# A minibinder for a bacterial DUF1320 domain-containing protein

The binder covers a mostly helical surface of this DUF1320 protein, where charged side chains lie among aromatic and aliphatic ones.

Target: MAYSDLNDLKKKIDETVLVQLTDTQDSGAVDSAKTDRAIRDADALIDSYAGKVYKVPMSPAPDVITDISATLAIAGLHKFRSVDSPVWSEASRRAIEFLGKVAVGAVTLEGAVAEPVPADDVSSPQTFTAQDRRFSRDLLKGM

Starting binder, 64 residues: SSKAKKAERQLIKKEALESYAKQIARAEKSLKALGPDGDKYAKEALQALIDYSRSMEKAIEKLD

All structures and binding outcomes here are computed, not measured. Each candidate makes one substitution in the template, the best binder so far, and is compared with it.

## Candidate 1

Problem: Would Glu44Leu outcompete the template?

Solution: No, it is predicted to lose badly. Glu44, on binder helix 2, forms a salt bridge with target Lys101. Leucine cannot pair with that charge, which may explain why no reliable pose emerges.

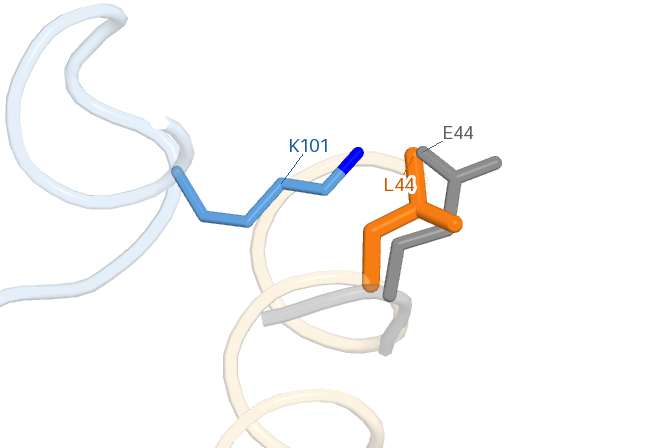
Glu44Leu overlaid on the template pose near Lys101, with the old side chain gray, the new orange and target residues blue. Dashes in these pictures mark polar contacts in a single prediction; the text counts only contacts that most of the models share.

## Candidate 2

Problem: Is Tyr52Phe worse at binding than the template?

Solution: Yes, far worse in prediction. On helix 2, Tyr52 hydrogen-bonds to target Asp67 and Thr71 and also lies against Ile68, Arg94 and Ala95. Removing only its hydroxyl leaves the pose uncertain, suggesting those bonds matter.

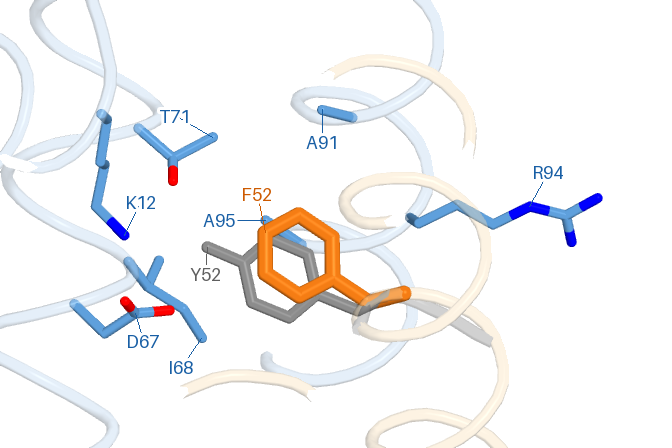
Tyr52Phe overlaid near target Asp67 and Thr71.

## Candidate 3

Problem: Can I order Asp51Tyr without worrying about losing binding?

Solution: No, predicted binding drops sharply. Asp51 on helix 2 only grazes target Arg94, yet tyrosine yields no dependable pose. Lost charge attraction or added bulk could be responsible.

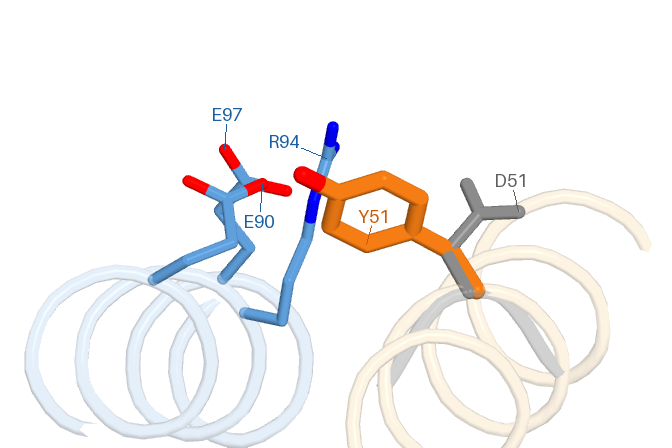
Asp51Tyr overlaid near target Glu90, Arg94 and Glu97.

## Candidate 4

Problem: Were the binder to carry Ala48Leu, how would it fare?

Solution: Far worse, by prediction. Ala48 on helix 2 rests against target Phe98. Leucine additionally reaches target Glu97 and Lys101, but binder Ala45 loses target Ala106, so the bulk may wedge the surfaces apart.

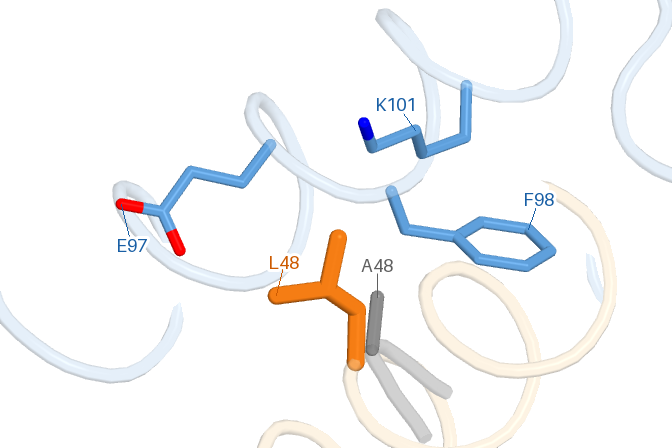
Ala48Leu with target Glu97, Phe98 and Lys101.

## Candidate 5

Problem: Any binding penalty from Met56Phe?

Solution: Yes, a large predicted one. Met56 on helix 2 nestles among target Lys12, Thr71 and Trp88. Phenylalanine leaves the binder without a clear placement, perhaps because a rigid ring cannot follow methionine's flexible path.

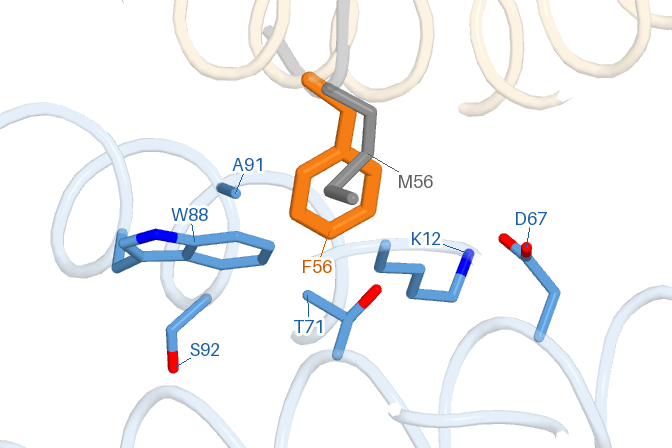
Met56Phe overlaid near target Lys12, Thr71 and Trp88.

## Candidate 6

Problem: Would Tyr20Asn outcompete the template?

Solution: No, it is expected to lose heavily. Tyr20 on helix 1 hydrogen-bonds to target Lys12 and Asp67. Asparagine is polar but probably too short to reach them, and no convincing pose appears.

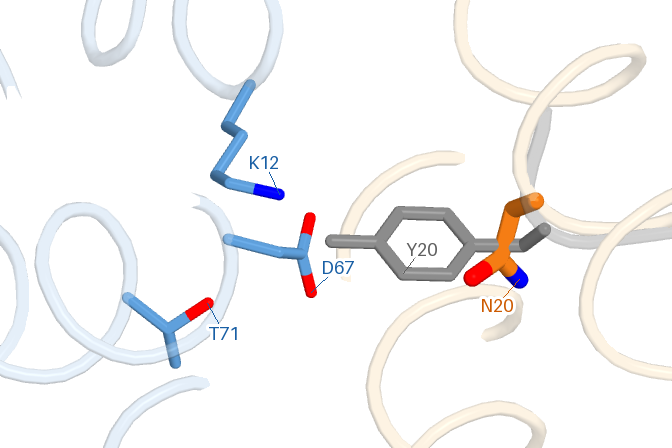
Tyr20Asn overlaid near target Lys12 and Asp67.

## Candidate 7

Problem: Is Tyr52Arg worse at binding than the template?

Solution: Yes, modelled binding is much worse, and the pose is unresolved. Arginine could in principle pair with target Asp67, but its flexible, charged chain apparently cannot replace tyrosine's ring and hydroxyl.

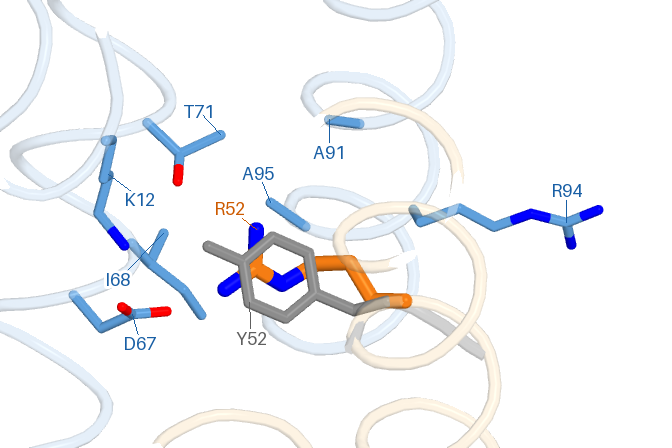
Tyr52Arg overlaid near target Asp67, Thr71 and Arg94.

## Candidate 8

Problem: Can I order Ala45Met without risking binding?

Solution: No, expect a steep drop. Ala45 on helix 2 tucks against target Lys101, Ala106 and Val107. Methionine probably overfills that space, and no trustworthy pose results.

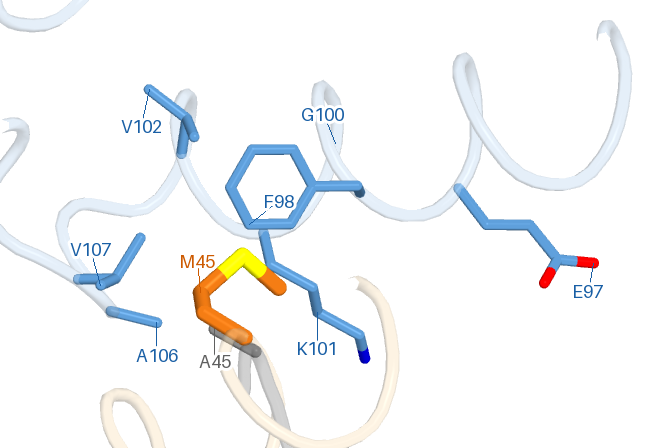
Ala45Met overlaid near target Lys101, Ala106 and Val107.

## Candidate 9

Problem: Were the binder to carry Tyr52Gln, how would it fare?

Solution: Much worse in prediction, with no settled pose. Glutamine can hydrogen-bond, but likely lacks tyrosine's reach toward target Asp67 and Thr71 and its broad packing face.

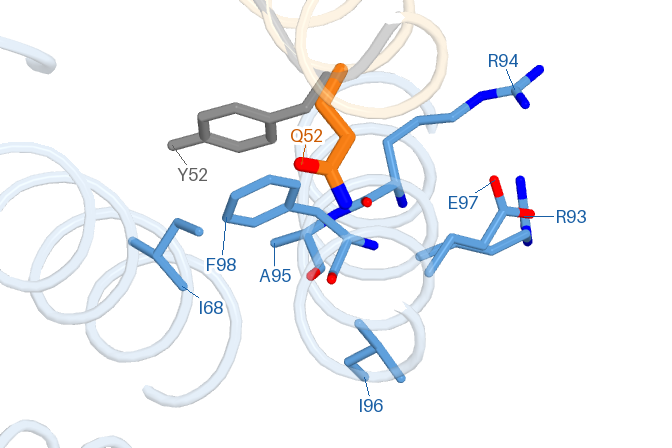
Tyr52Gln overlaid near target Ile68, Arg94 and Ala95.

## Candidate 10

Problem: Any binding penalty from Ala16Gln?

Solution: None; it is a large predicted bonus, and this candidate becomes the template. Ala16 on helix 1 merely brushes target Lys11. Glutamine packs against it and hydrogen-bonds to target Lys12, plausibly filling a polar gap. Elsewhere, binder Asp64 gains a backbone hydrogen bond to target Asp14, while Tyr52 and Ala59 lose packing against target Asp67 and Val87, respectively.

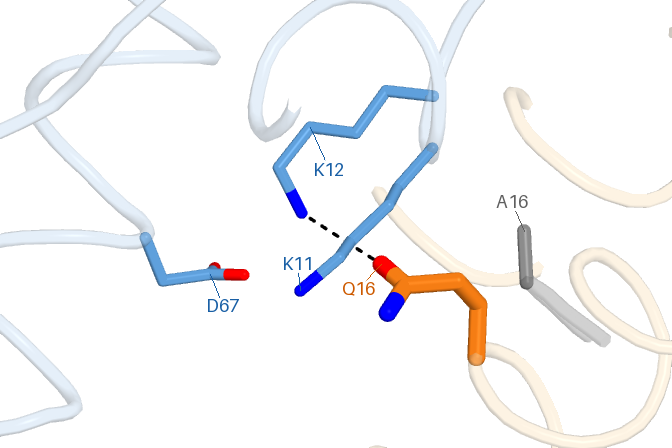
Ala16Gln with target Lys11 and Lys12.

## Candidate 11

Problem: Would Leu63Ile outcompete the template?

Solution: Yes, it is predicted to, and the substitution is carried forward. In the binder's terminal loop, both side chains touch target Lys12 and Ile13. Binder Arg26 gains a hydrogen bond to the backbone of target Asp138, but the local contacts do not explain the improvement.

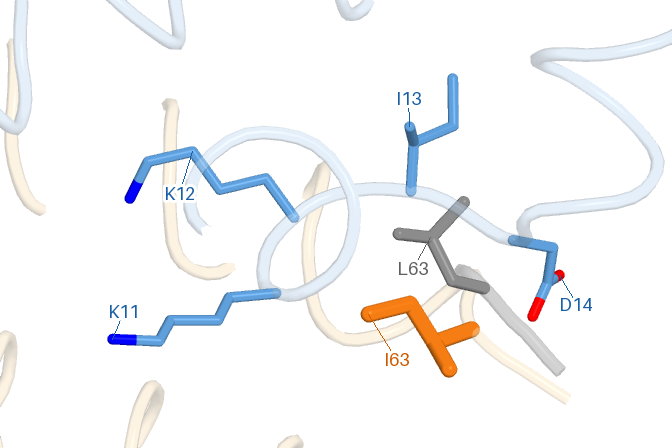
Leu63Ile with target Lys12 and Ile13.

## Candidate 12

Problem: Is Tyr52Ile worse at binding than the template?

Solution: Yes, computed binding is worse. The pose changes, and isoleucine touches target Asp67, Ile68 and Thr71 without tyrosine's hydrogen bonds. Packing alone seems an incomplete replacement.

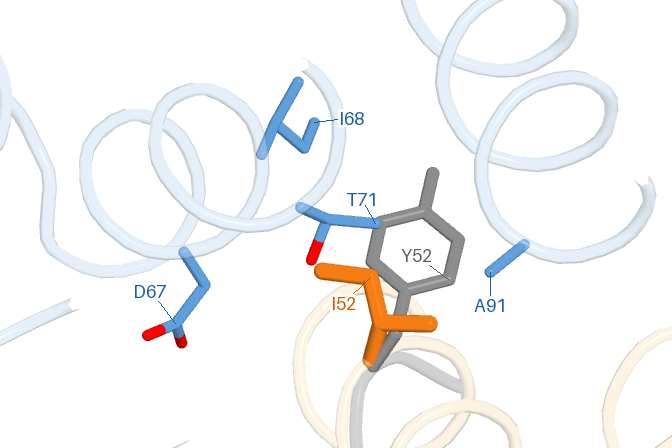
Tyr52Ile near target Asp67, Ile68 and Thr71, with the template overlaid on the new pose.

## Candidate 13

Problem: Can I order Met56Tyr without worrying about losing binding?

Solution: No, predicted binding falls greatly. Like phenylalanine, tyrosine gives no reliable pose, suggesting that methionine's niche among target Lys12, Thr71 and Trp88 accommodates rings poorly.

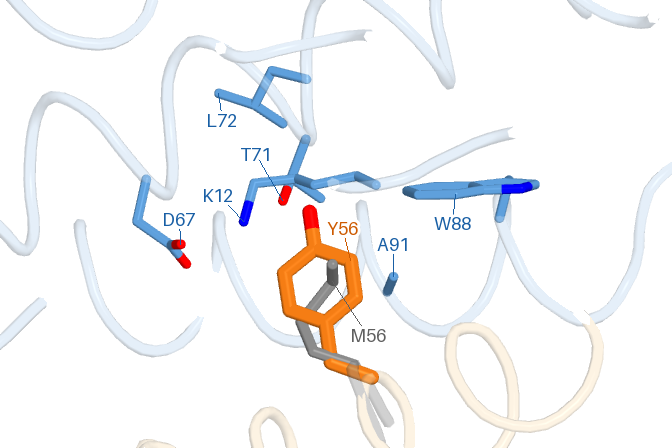
Met56Tyr overlaid near target Lys12, Thr71 and Trp88.

## Candidate 14

Problem: Were the binder to carry Ile60Tyr, how would it fare?

Solution: Far worse, as modelled. Ile60 on helix 2 leans on target Lys12. Tyrosine keeps that contact, touches target Lys11 and hydrogen-bonds to its backbone. However, binder Gln16 loses both lysines and Tyr20 loses target Met143, so the ring seems to displace more useful interactions.

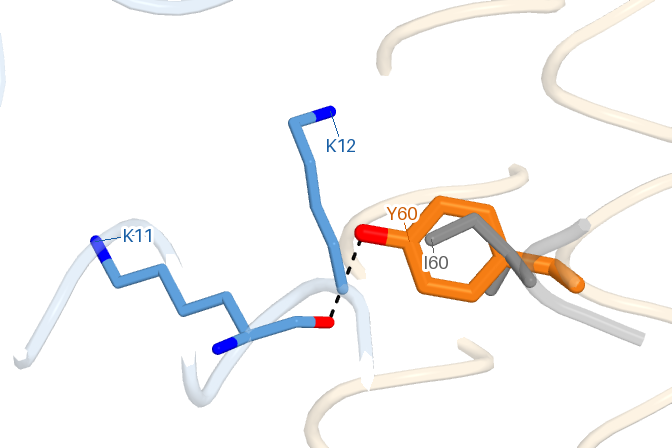
Ile60Tyr with target Lys11 and Lys12.

## Candidate 15

Problem: Any binding penalty from Gln16Val?

Solution: Yes, a heavy one is predicted. The binder sits differently, with valine against target Val87 and Trp88 instead of Lys11 and Lys12. Like alanine, valine lacks the long polar side chain that appears to anchor this position.

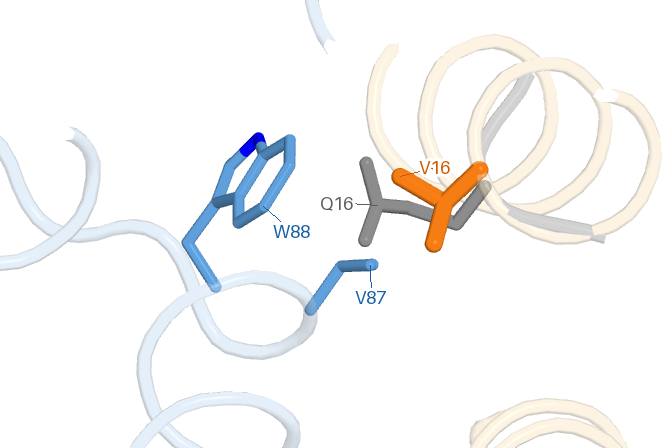
Gln16Val near target Val87 and Trp88, with the template overlaid on the new pose.

## Candidate 16

Problem: Would Tyr20Ala outcompete the template?

Solution: No, it is predicted to trail far behind. Alanine gives up tyrosine's contacts with target Lys12, Asp67 and Met143. Binder Gln16 and Arg26 also lose hydrogen bonds to the target, suggesting that Tyr20 steadies its neighbors.

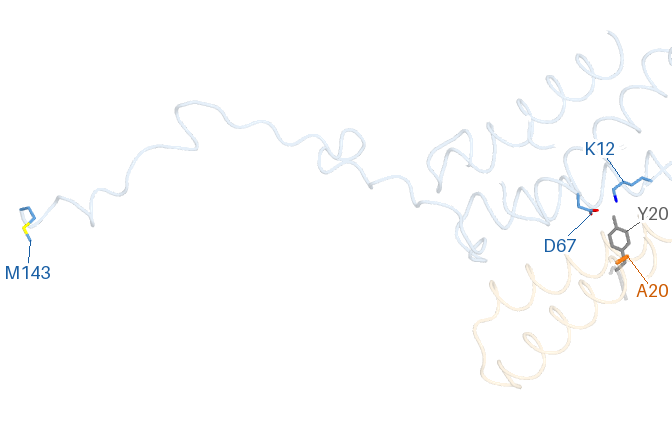
Tyr20Ala with target Lys12, Asp67 and Met143.

## Candidate 17

Problem: Is Ile63Asp worse at binding than the template?

Solution: No, the predictions are comparable, and isoleucine stays. Aspartate trades packing against target Lys12 and Ile13 for a hydrogen bond to the backbone of target Asp14, close to a like charge. Binder Asp64 loses its bond there, while binder Arg9, Ser55 and Ala59 gain packing. These changes may cancel out.

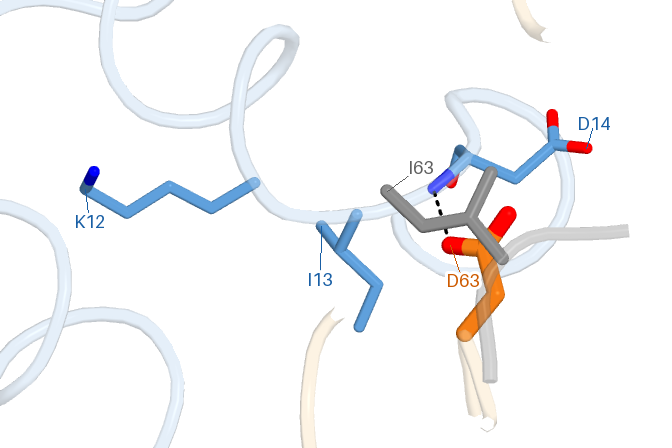
Ile63Asp with target Lys12, Ile13 and Asp14.

## Candidate 18

Problem: Can I order Leu46Ile without risking binding?

Solution: Yes, binding is expected to hold steady, though the template keeps leucine. On helix 2, isoleucine retains target Leu139 but loses Phe135, a contact that appears dispensable.

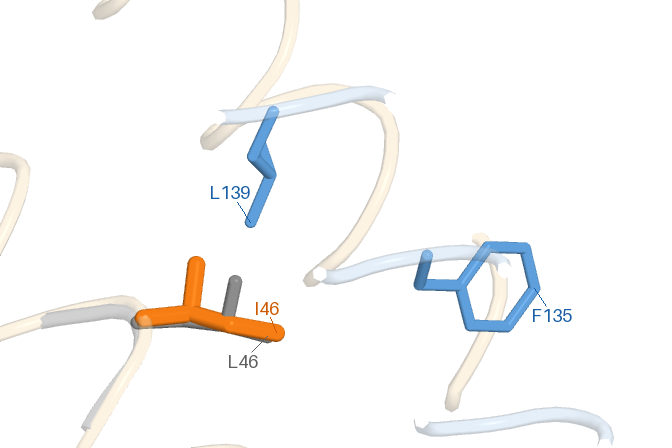
Leu46Ile with target Phe135 and Leu139.

## What this target wants

The best design carries Ala16Gln+Leu63Ile and is predicted to bind far better than the start.

Final binder: SSKAKKAERQLIKKEQLESYAKQIARAEKSLKALGPDGDKYAKEALQALIDYSRSMEKAIEKID

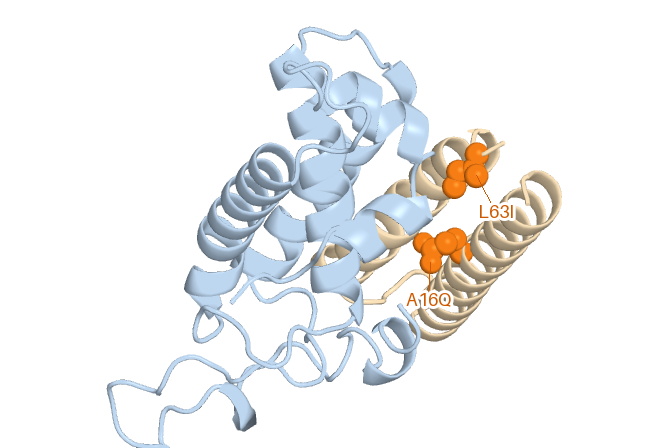
The final complex, with the target pale blue, the binder pale orange and the substituted side chains as orange spheres.

The predictions favor a hydrogen-bond network from binder Gln16, Tyr20 and Tyr52 to target Lys12, Asp67 and Thr71. Around it, they favor flexible methionine at binder position 56, isoleucine over tyrosine at 60, small alanines at 45 and 48, and acids at 44 and 51 facing target Lys101 and Arg94.

Binder positions 46 and 63 are more forgiving: 46 accepts leucine or isoleucine, while at 63 isoleucine beats leucine and aspartate roughly matches isoleucine. The predictions argue against shortening the network's side chains, removing their polar groups, or adding bulk where the surfaces already meet, even when the larger residue makes new contacts.